# Substitutions in a nanobody against a Selenomonas acetyltransferase

The target is a GNAT family acetyltransferase from Selenomonas, and the binder is a 124-residue nanobody.

Target sequence: MPKKELIYLRPAEYADAMLLFQWRNDRETRANSLHGEKIVYEDHVRWLKSVLGTEKAKHFYILMVNNMPTGQIRLSIDQETALISYSIDVRFRARGYGRLILQMMEDKLGEENEHLHLVGYVKKENIASRRAFIALKYTEYSENDLLRYEKRIGIAGRPRE

Starting nanobody: QVQLQESGGGLVQTGGSLRLSCKASGRTSIIKNMAWSRQAPGKQREFVASINLNSGSTYYSGSVKGRFTVSRDNAKETVYLQMNDLKPEDSAVYYCAAGLFDDDYVLEEDLLYWGRGTQVTVSS

Predicted complex (target, then binder):
Amino acid sequence: MPKKELIYLRPAEYADAMLLFQWRNDRETRANSLHGEKIVYEDHVRWLKSVLGTEKAKHFYILMVNNMPTGQIRLSIDQETALISYSIDVRFRARGYGRLILQMMEDKLGEENEHLHLVGYVKKENIASRRAFIALKYTEYSENDLLRYEKRIGIAGRPRE
Amino acid sequence: QVQLQESGGGLVQTGGSLRLSCKASGRTSIIKNMAWSRQAPGKQREFVASINLNSGSTYYSGSVKGRFTVSRDNAKETVYLQMNDLKPEDSAVYYCAAGLFDDDYVLEEDLLYWGRGTQVTVSS
């Protein structure tokens, strides 16, 4: 029988601390150790507590695929600007989940009637992330040694106030 | 279009003090965190101190806690690092960095903009 995928976003929790930590260290290790040091778990936990203990936790999700945590996405909102941070577990990369998690966040914001200016910053060597933003029709700008991707969201046909 | 410029480095004797400055320019309204890191020759860059520009929350590495103080002047878009009781092991290039996430505690990997650095040398 064909297998149906169950795909959804769930809120990030303190119980995700080790998972999120491993995802951060995986990214730094693959970037050829420009910093040279891995993130210390205690510093990561301090950071996580500073986020989950505030309104910032409202837009911090884990992507679940068939009961497997596959990635995370977080928005940092200042007025109408939402700064995106996301990552995908290395075991699930190159399968379109980066595009999917971004699309699912946009859909969730649309369902909540939020009008936001989405912004993402990407290192030029991160080809997969660049492709995900481009596929979702973000506008690309150069900023120092980074690329900035911007998109305004709102439901089609809804007037701006 | 964010630029960070450090100043105030130099040569100082053990036990002395220096004050570093980091001025932000360009699209500074998007900056939510500023931090100081340092790198000695042959060593990896290490976190020194950070400050959240909105809340004023500060964090320090264990090696500098009690001797260094980070502060801000938002009107001048500048942060400072007051370094007291300097030791030879404090000798390094000190870098200013800035991040865009409004987190009270910032991880070094989340700092997107970096200055060119200023040399601090502590002699015995």
């Amino acid at each position: 029988m064909p297998k149906k995928e169950l795909i959804y976003l769930r809120p990030a929790e303190y119980a995700d601390a080790m998972l999120l930590f491993q995802w951060r260290n995986d990214r730094e290790t693959r970037a050829n150790s420009l910093h040279g040091e891995k993130i210390v778990y205690e510093d990561h936990v301090r950071w996580l507590k500073s986020v989950l203990g505030t309104e910032k936790a409202k837009h911090f999700y884990i992507l679940m695929v068939n009961n497997m945590p596959t990635g995370q996405i977080r928005l940092s909102i200042d007025q109408e600007t939402a700064l995106i941070s996301y990552s995908i577990d290395v075991r699930f990369r190159a399968r379109g989940y980066g595009r999917l998690i971004l699309q699912m966040m946009e859909d969730k914001l649309g369902e909540e009637n939020e009008h936001l200016h989405l912004v993402g910053y990407v290192k030029k060597e991160n080809i997969a992330s660049r492709r995900a933003f481009i596929a979702l029709k973000y506008t690309e700008y150069s900023e120092n040694d980074l690329l900035r991707y911007e998109k305004r969201i709102g439901i089609a046909g809804r007037p701006r106030e | 279009q964010v630029q960070l410029q450090e100043s105030g480095g130099g040569l100082v004797q053990t036990g002395g003090s220096l004050r570093l400055s980091c001025k932000a320019s360009g699209r500074t309204s998007i900056i939510k965190n500023m931090a100081w890191s340092r790198q000695a020759p042959g060593k990896q860059r290490e976190f020194v101190a950070s400050i959240n520009l909105n809340s004023g929350s500060t964090y320090y590495s264990g090696s500098v806690k009690g001797r260094f103080t980070v502060s801000r002047d938002n009107a001048k878009e500048t942060v400072y690092l007051q370094m007291n009781d300097l030791k030879p092991e404090d000798s390094a290039v000190y870098y200013c960095a800035a991040g865009l996430f409004d987190d009270d505690y910032v991880l070094e990997e989340d700092l997107l903009y970096w200055g060119r650095g200023t040399q601090v040398t502590v002699s015995s």

The site on the target spans helical residues, including R24, D43, H44, R46 and W47, and strand residues, including R74, S76, D78, L83, S85, Y121, E143 and L146. Loop residues such as H35 and N144 complete it. The nanobody meets this mix of charged and nonpolar groups mainly through CDR3.

All structures and outcomes here come from a structure prediction model, so real binding may differ. Each step makes substitutions in the running best, initially the starting nanobody, and is compared with it. Numbering is sequential along each chain and follows no antibody scheme.

## Step 1: D103->S and Y113->R

D103->S and Y113->R, both in CDR3, are predicted to destabilize the complex greatly. The original D103 hydrogen bonds to the target's W47 and forms a salt bridge with its R74, while Y113 hydrogen bonds to the target's E143. Serine loses the charge and arginine the ring. Either could matter, but the model cannot place the variant reliably.

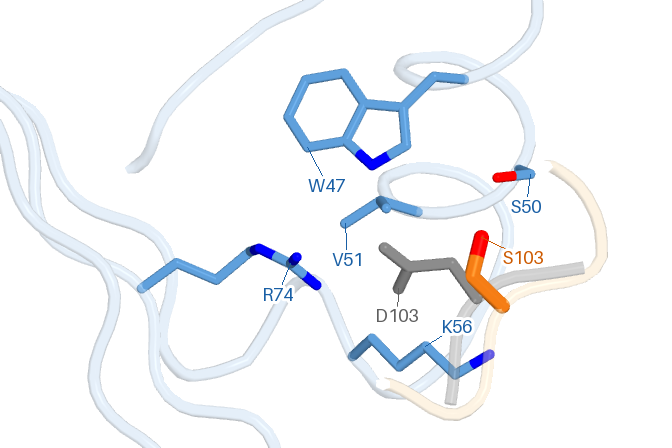
D103->S overlaid on the earlier pose near the target's W47 and R74, with the old side chain gray, the new one orange and target residues blue. Only one of the repeated predictions is pictured each time, with dashes for its possible hydrogen bonds; the discussion ignores those that don't recur across predictions.

## Step 2: K32->V, F101->H and Y105->T

Predicted binding is much weaker with K32->V in CDR1 and F101->H and Y105->T in CDR3. Valine cannot keep lysine's salt bridge to the target's D78. Histidine replaces a ring lying against the target's R74, S76, L83 and S85, and threonine shortens a side chain hydrogen bonded to its D43. No dependable pose emerges to separate these effects.

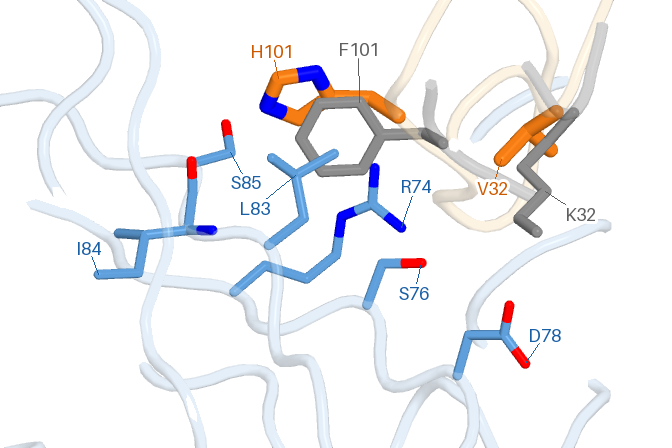
F101->H and K32->V overlaid on the earlier pose, with the target's R74, D78 and L83.

## Step 3: D102->N, Y105->I and L107->F

The calculation favors the CDR3 trio D102->N, Y105->I and L107->F, and all three carry forward. N102 keeps a backbone hydrogen bond to the target's K56. I105 stays against the target's R46 and W47 but gives up its D43, which now hydrogen bonds to the nanobody's Y59. F107 trades contact with the target's D43 for H44 while keeping R24 and W47.

Nonpolar side chains may suit the surface around the target's W47, though no single substitution can take the credit.

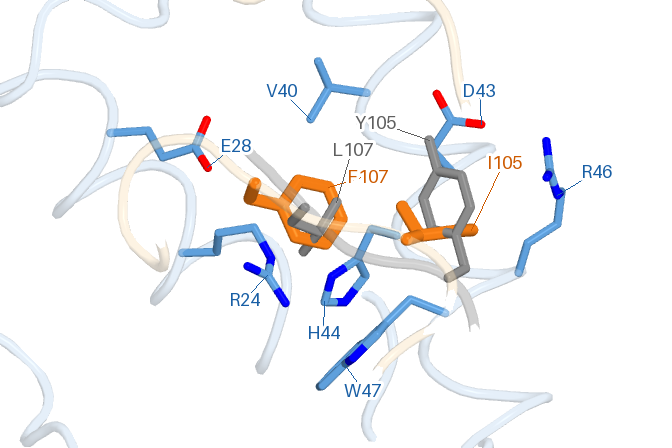
L107->F and Y105->I beside the target's R24, D43, H44, R46 and W47.

## Step 4: Y59->N, F107->W and Y113->R

Combining Y59->N in CDR2 with F107->W and Y113->R makes predicted binding far weaker. Both replaced tyrosines supplied hydrogen bonds, to the target's D43 and E143 respectively, and tryptophan needs more room than phenylalanine. The variant's placement is uncertain, as is the cause.

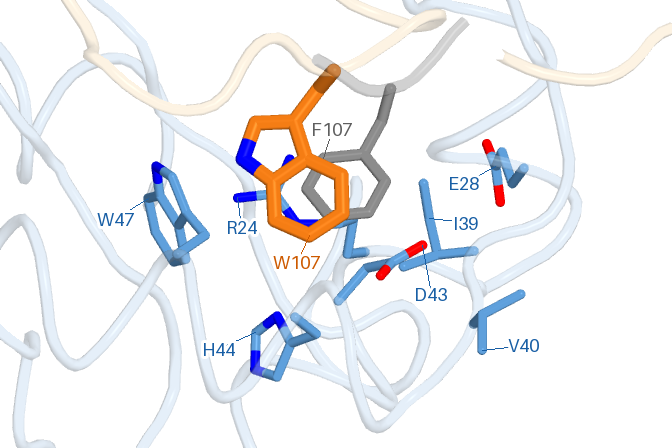
F107->W near the target's R24, H44 and W47.

## Step 5: N102->E and I105->Y

N102->E with I105->Y is strongly disfavored by the calculation. E102 retains the backbone bond to the target's K56, but the restored tyrosine contacts the target's D43 in place of R46 and W47. Losing that nonpolar packing may be costly, although the added charge at 102 could also contribute.

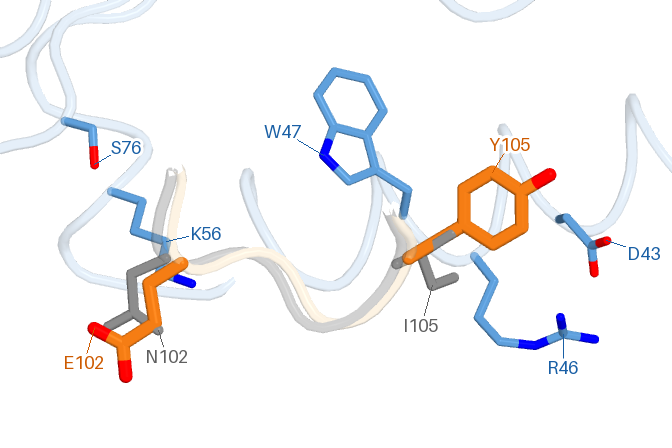
I105->Y and N102->E with the target's D43, R46, W47 and K56.

## Step 6: I30->Y

I30->Y in CDR1 leaves predicted binding about the same and is not kept. Isoleucine only grazes the target's Y121, and tyrosine adds just a glancing contact with its R148. The nanobody's Q1 loses a hydrogen bond to the target's N144 backbone. Position 30 appears too peripheral for the ring to help.

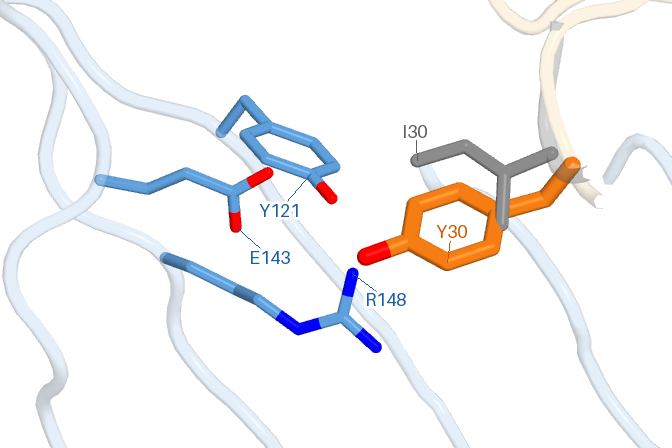
I30->Y near the target's Y121, E143 and R148.

## Step 7: I105->F, F107->M and L112->I

A large destabilization is predicted for I105->F, F107->M and L112->I in CDR3. All remain hydrophobic, but they reshape the side chains facing the target's W47 and, at 112, its Y121 and L146. Shape may matter as well as hydrophobicity, though there is no trustworthy pose to inspect.

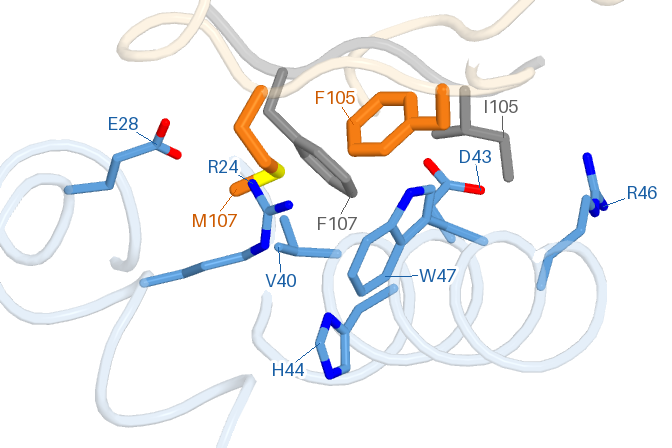
F107->M and I105->F around the target's R24, H44, R46 and W47.

## Step 8: I105->P

On its own, I105->P makes predicted binding much weaker. Isoleucine rests against the target's R46 and W47, whereas the proline variant finds no convincing placement. Proline has less reach and restricts the backbone, so it may disturb both the packing and the loop's shape.

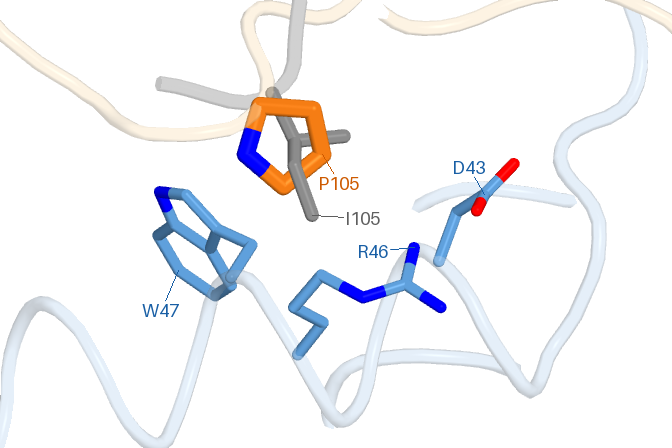
I105->P beside the target's D43, R46 and W47.

## Step 9: L100->N, E109->W and L112->F

The calculation heavily disfavors L100->N, E109->W and L112->F in CDR3. Both leucines lay against the target's Y121, and E109 formed salt bridges with the target's R24 and R27. The substitutions alter that nonpolar patch and remove the charge pairing at once, leaving the binding mode unresolved.

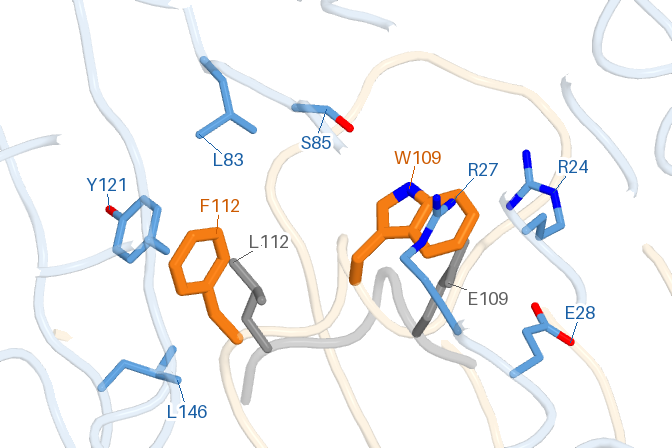
E109->W and L112->F overlaid on the earlier pose, with the target's R24, R27, Y121 and L146.

## Step 10: I105->W

I105->W is predicted to destabilize the complex. Tryptophan keeps isoleucine's contacts with the target's R46 and W47 and adds its D43, so lost contacts do not explain the result. A bulky ring may simply fit here less well than a compact, branched side chain.

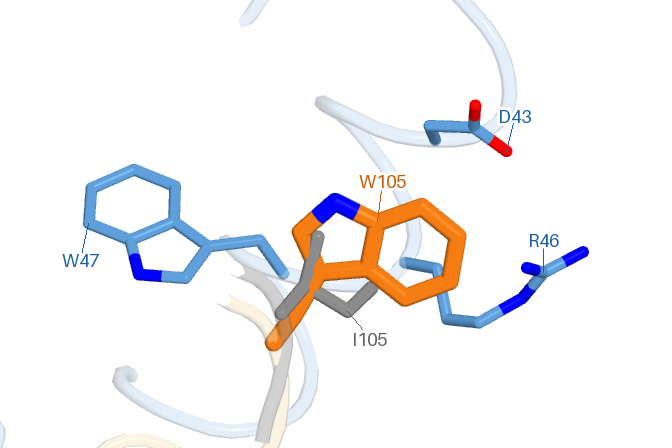
I105->W against the target's D43, R46 and W47.

## Step 11: R27->K, Y59->D and Y113->N

With R27->K in CDR1, Y59->D and Y113->N, predicted binding is far weaker. The nanobody's R27 and Y113 both engaged the target's E143, and both become shorter. Aspartate at 59 could also repel the target's D43. These remain possibilities, since the model settles on no clear pose.

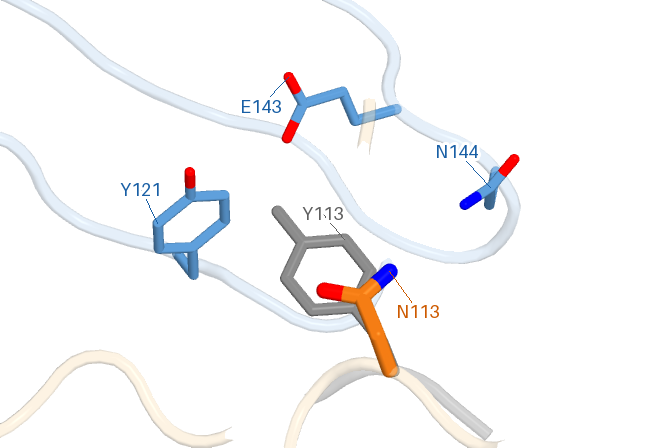
Y113->N near the target's Y121, E143 and N144.

## Step 12: K32->G

K32->G alone is strongly disfavored by the calculation. Lysine lay against the target's D78 and paired with its charge. Glycine can do neither, and the variant cannot be docked with confidence. The salt bridge probably matters, although glycine may also loosen CDR1.

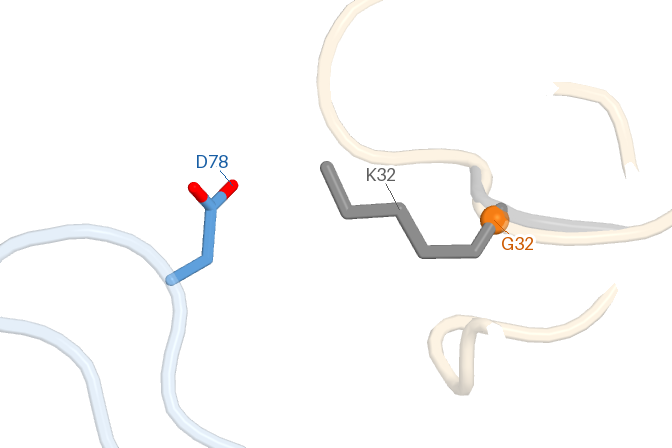
K32->G overlaid on the earlier pose beside the target's D78.

## Step 13: D103->A and D110->Y

Together, D103->A and D110->Y in CDR3 are predicted to destabilize the complex severely. The aspartates formed salt bridges with the target's R74 and R24 respectively, and neither replacement is charged. The resulting pose is unreliable, and the two losses cannot be weighed separately.

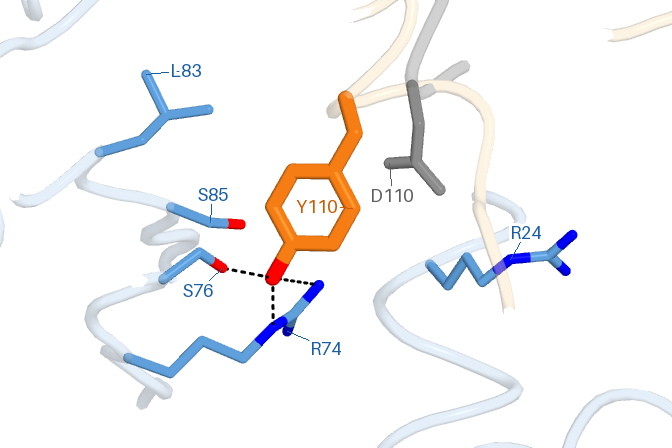
D110->Y with the target's R24, R74 and L83.

## Step 14: F107->Y

Predicted binding is weaker after F107->Y. The added hydroxyl hydrogen bonds to the target's H44, and contact with its R24 survives, but the ring no longer sits snugly against its H44 and W47. The nanobody's Q1 also loses its bond to the target's N144. The new hydrogen bond apparently does not repay the lost packing.

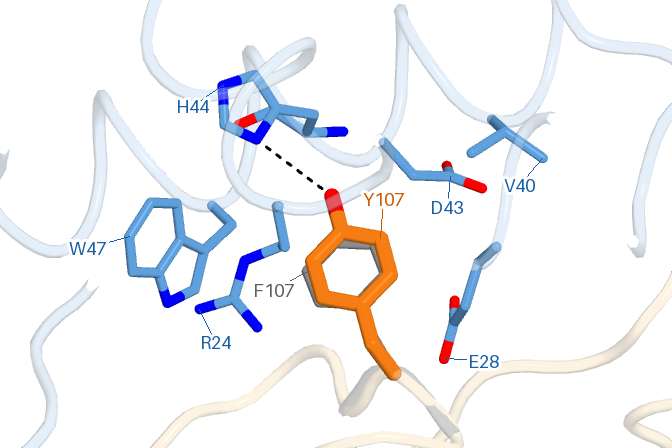
F107->Y among the target's R24, H44 and W47.

## Step 15: Y59->F, F107->E and L112->R

Y59->F, F107->E and L112->R are disfavored by a wide margin in the calculation. Phenylalanine lacks the hydroxyl that bonded to the target's D43. The other two put charges where nonpolar side chains met the target's W47 and Y121, which is plausibly costly, but the predicted pose is too doubtful to confirm this.

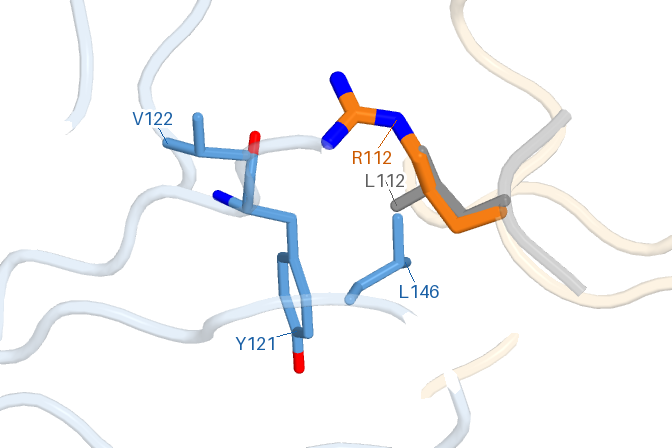
L112->R overlaid on the earlier pose near the target's Y121 and L146.

## Step 16: F101->R

F101->R is predicted to stabilize the complex and joins the running best. Arginine exchanges the ring's packing against the target's R74, S76, L83 and S85 for a hydrogen bond to S85. A long polar side chain may suit these serines. Yet it sits near the like charge of the target's R74, and the nanobody's D110 and Q1 lose their contacts with the target's R24 and N144, so the contacts explain the gain poorly.

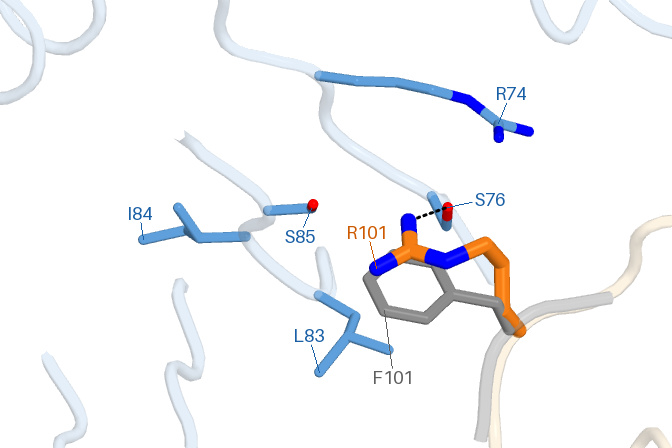
F101->R beside the target's R74, S76, L83 and S85.

## Step 17: D103->G, E108->D and L112->F

Predicted binding drops sharply with D103->G, E108->D and L112->F in CDR3. Glycine loses the bonds to the target's W47 and R74, and the nanobody's R101 loses its bond to the target's S85. Meanwhile, D108 extends its contacts from the target's H35 to S33 and L34, F112 additionally reaches its L83, and E109 pairs with its R74. These gains do not compensate. Removing D103 is a plausible cause, but it is not isolated.

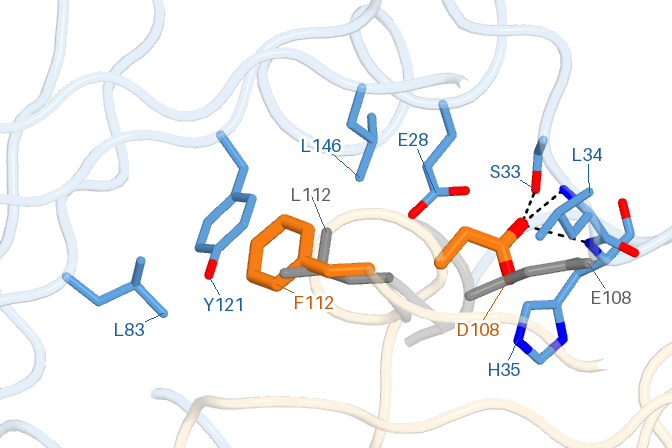
E108->D and L112->F with the target's S33, L34, H35, L83 and Y121.

## Step 18: I30->Q and Y59->S

The pair I30->Q and Y59->S is favored by the calculation, and both are kept. Q30 merely brushes the target's R148, and S59 abandons tyrosine's contacts with its D43. The nanobody's F107 regains contact with the target's H44, while R101 loses its bond to the target's S85. A smaller residue at 59 might let CDR3 settle better, but the contacts offer no clear explanation.

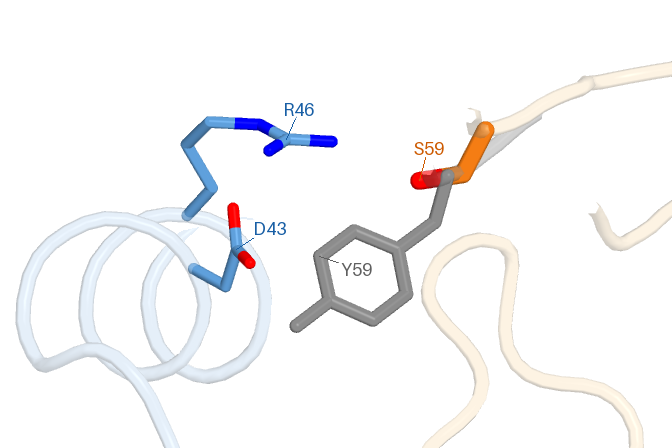
Y59->S near the target's D43 and R46.

## The resulting nanobody

The best design overall carries I30->Q, Y59->S, F101->R, D102->N, Y105->I and L107->F. Its predicted binding is far stronger than the starting nanobody's, and its interface is modelled confidently. In this final model, R101 hydrogen bonds to the target's S76 and rests against its L83.

Final sequence: QVQLQESGGGLVQTGGSLRLSCKASGRTSQIKNMAWSRQAPGKQREFVASINLNSGSTSYSGSVKGRFTVSRDNAKETVYLQMNDLKPEDSAVYYCAAGLRNDDIVFEEDLLYWGRGTQVTVSS

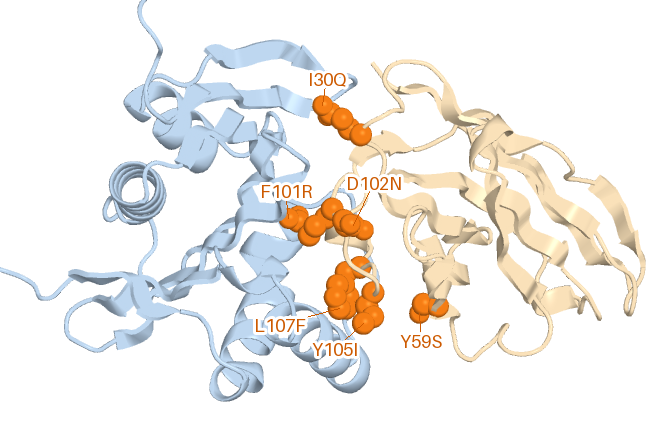
The whole final complex, with the target pale blue, the nanobody pale orange and side chains that differ from the start as orange spheres.

## What this target wants from a binder

The predictions favor nonpolar packing around the target's W47, with a compact isoleucine at nanobody position 105 and phenylalanine at 107. They also favor arginine over phenylalanine at 101, facing the target's strand serines, and lysine over glycine at 32, opposite its D78.

The best-predicted designs also keep D103 against the target's W47 and R74, E109 against its R24, L100 and L112 against its Y121, and R27 and Y113 against its E143. Those positions were changed only in combinations, so their individual importance is less certain. Position 102 bonds through its backbone, and neither 30 nor 59 appears to need a firm contact.

The predictions argue against proline or tryptophan at 105, a ring hydroxyl at 107, and combinations that strip D103's charge or Y113's ring. Extra contacts alone do not ensure stronger predicted binding.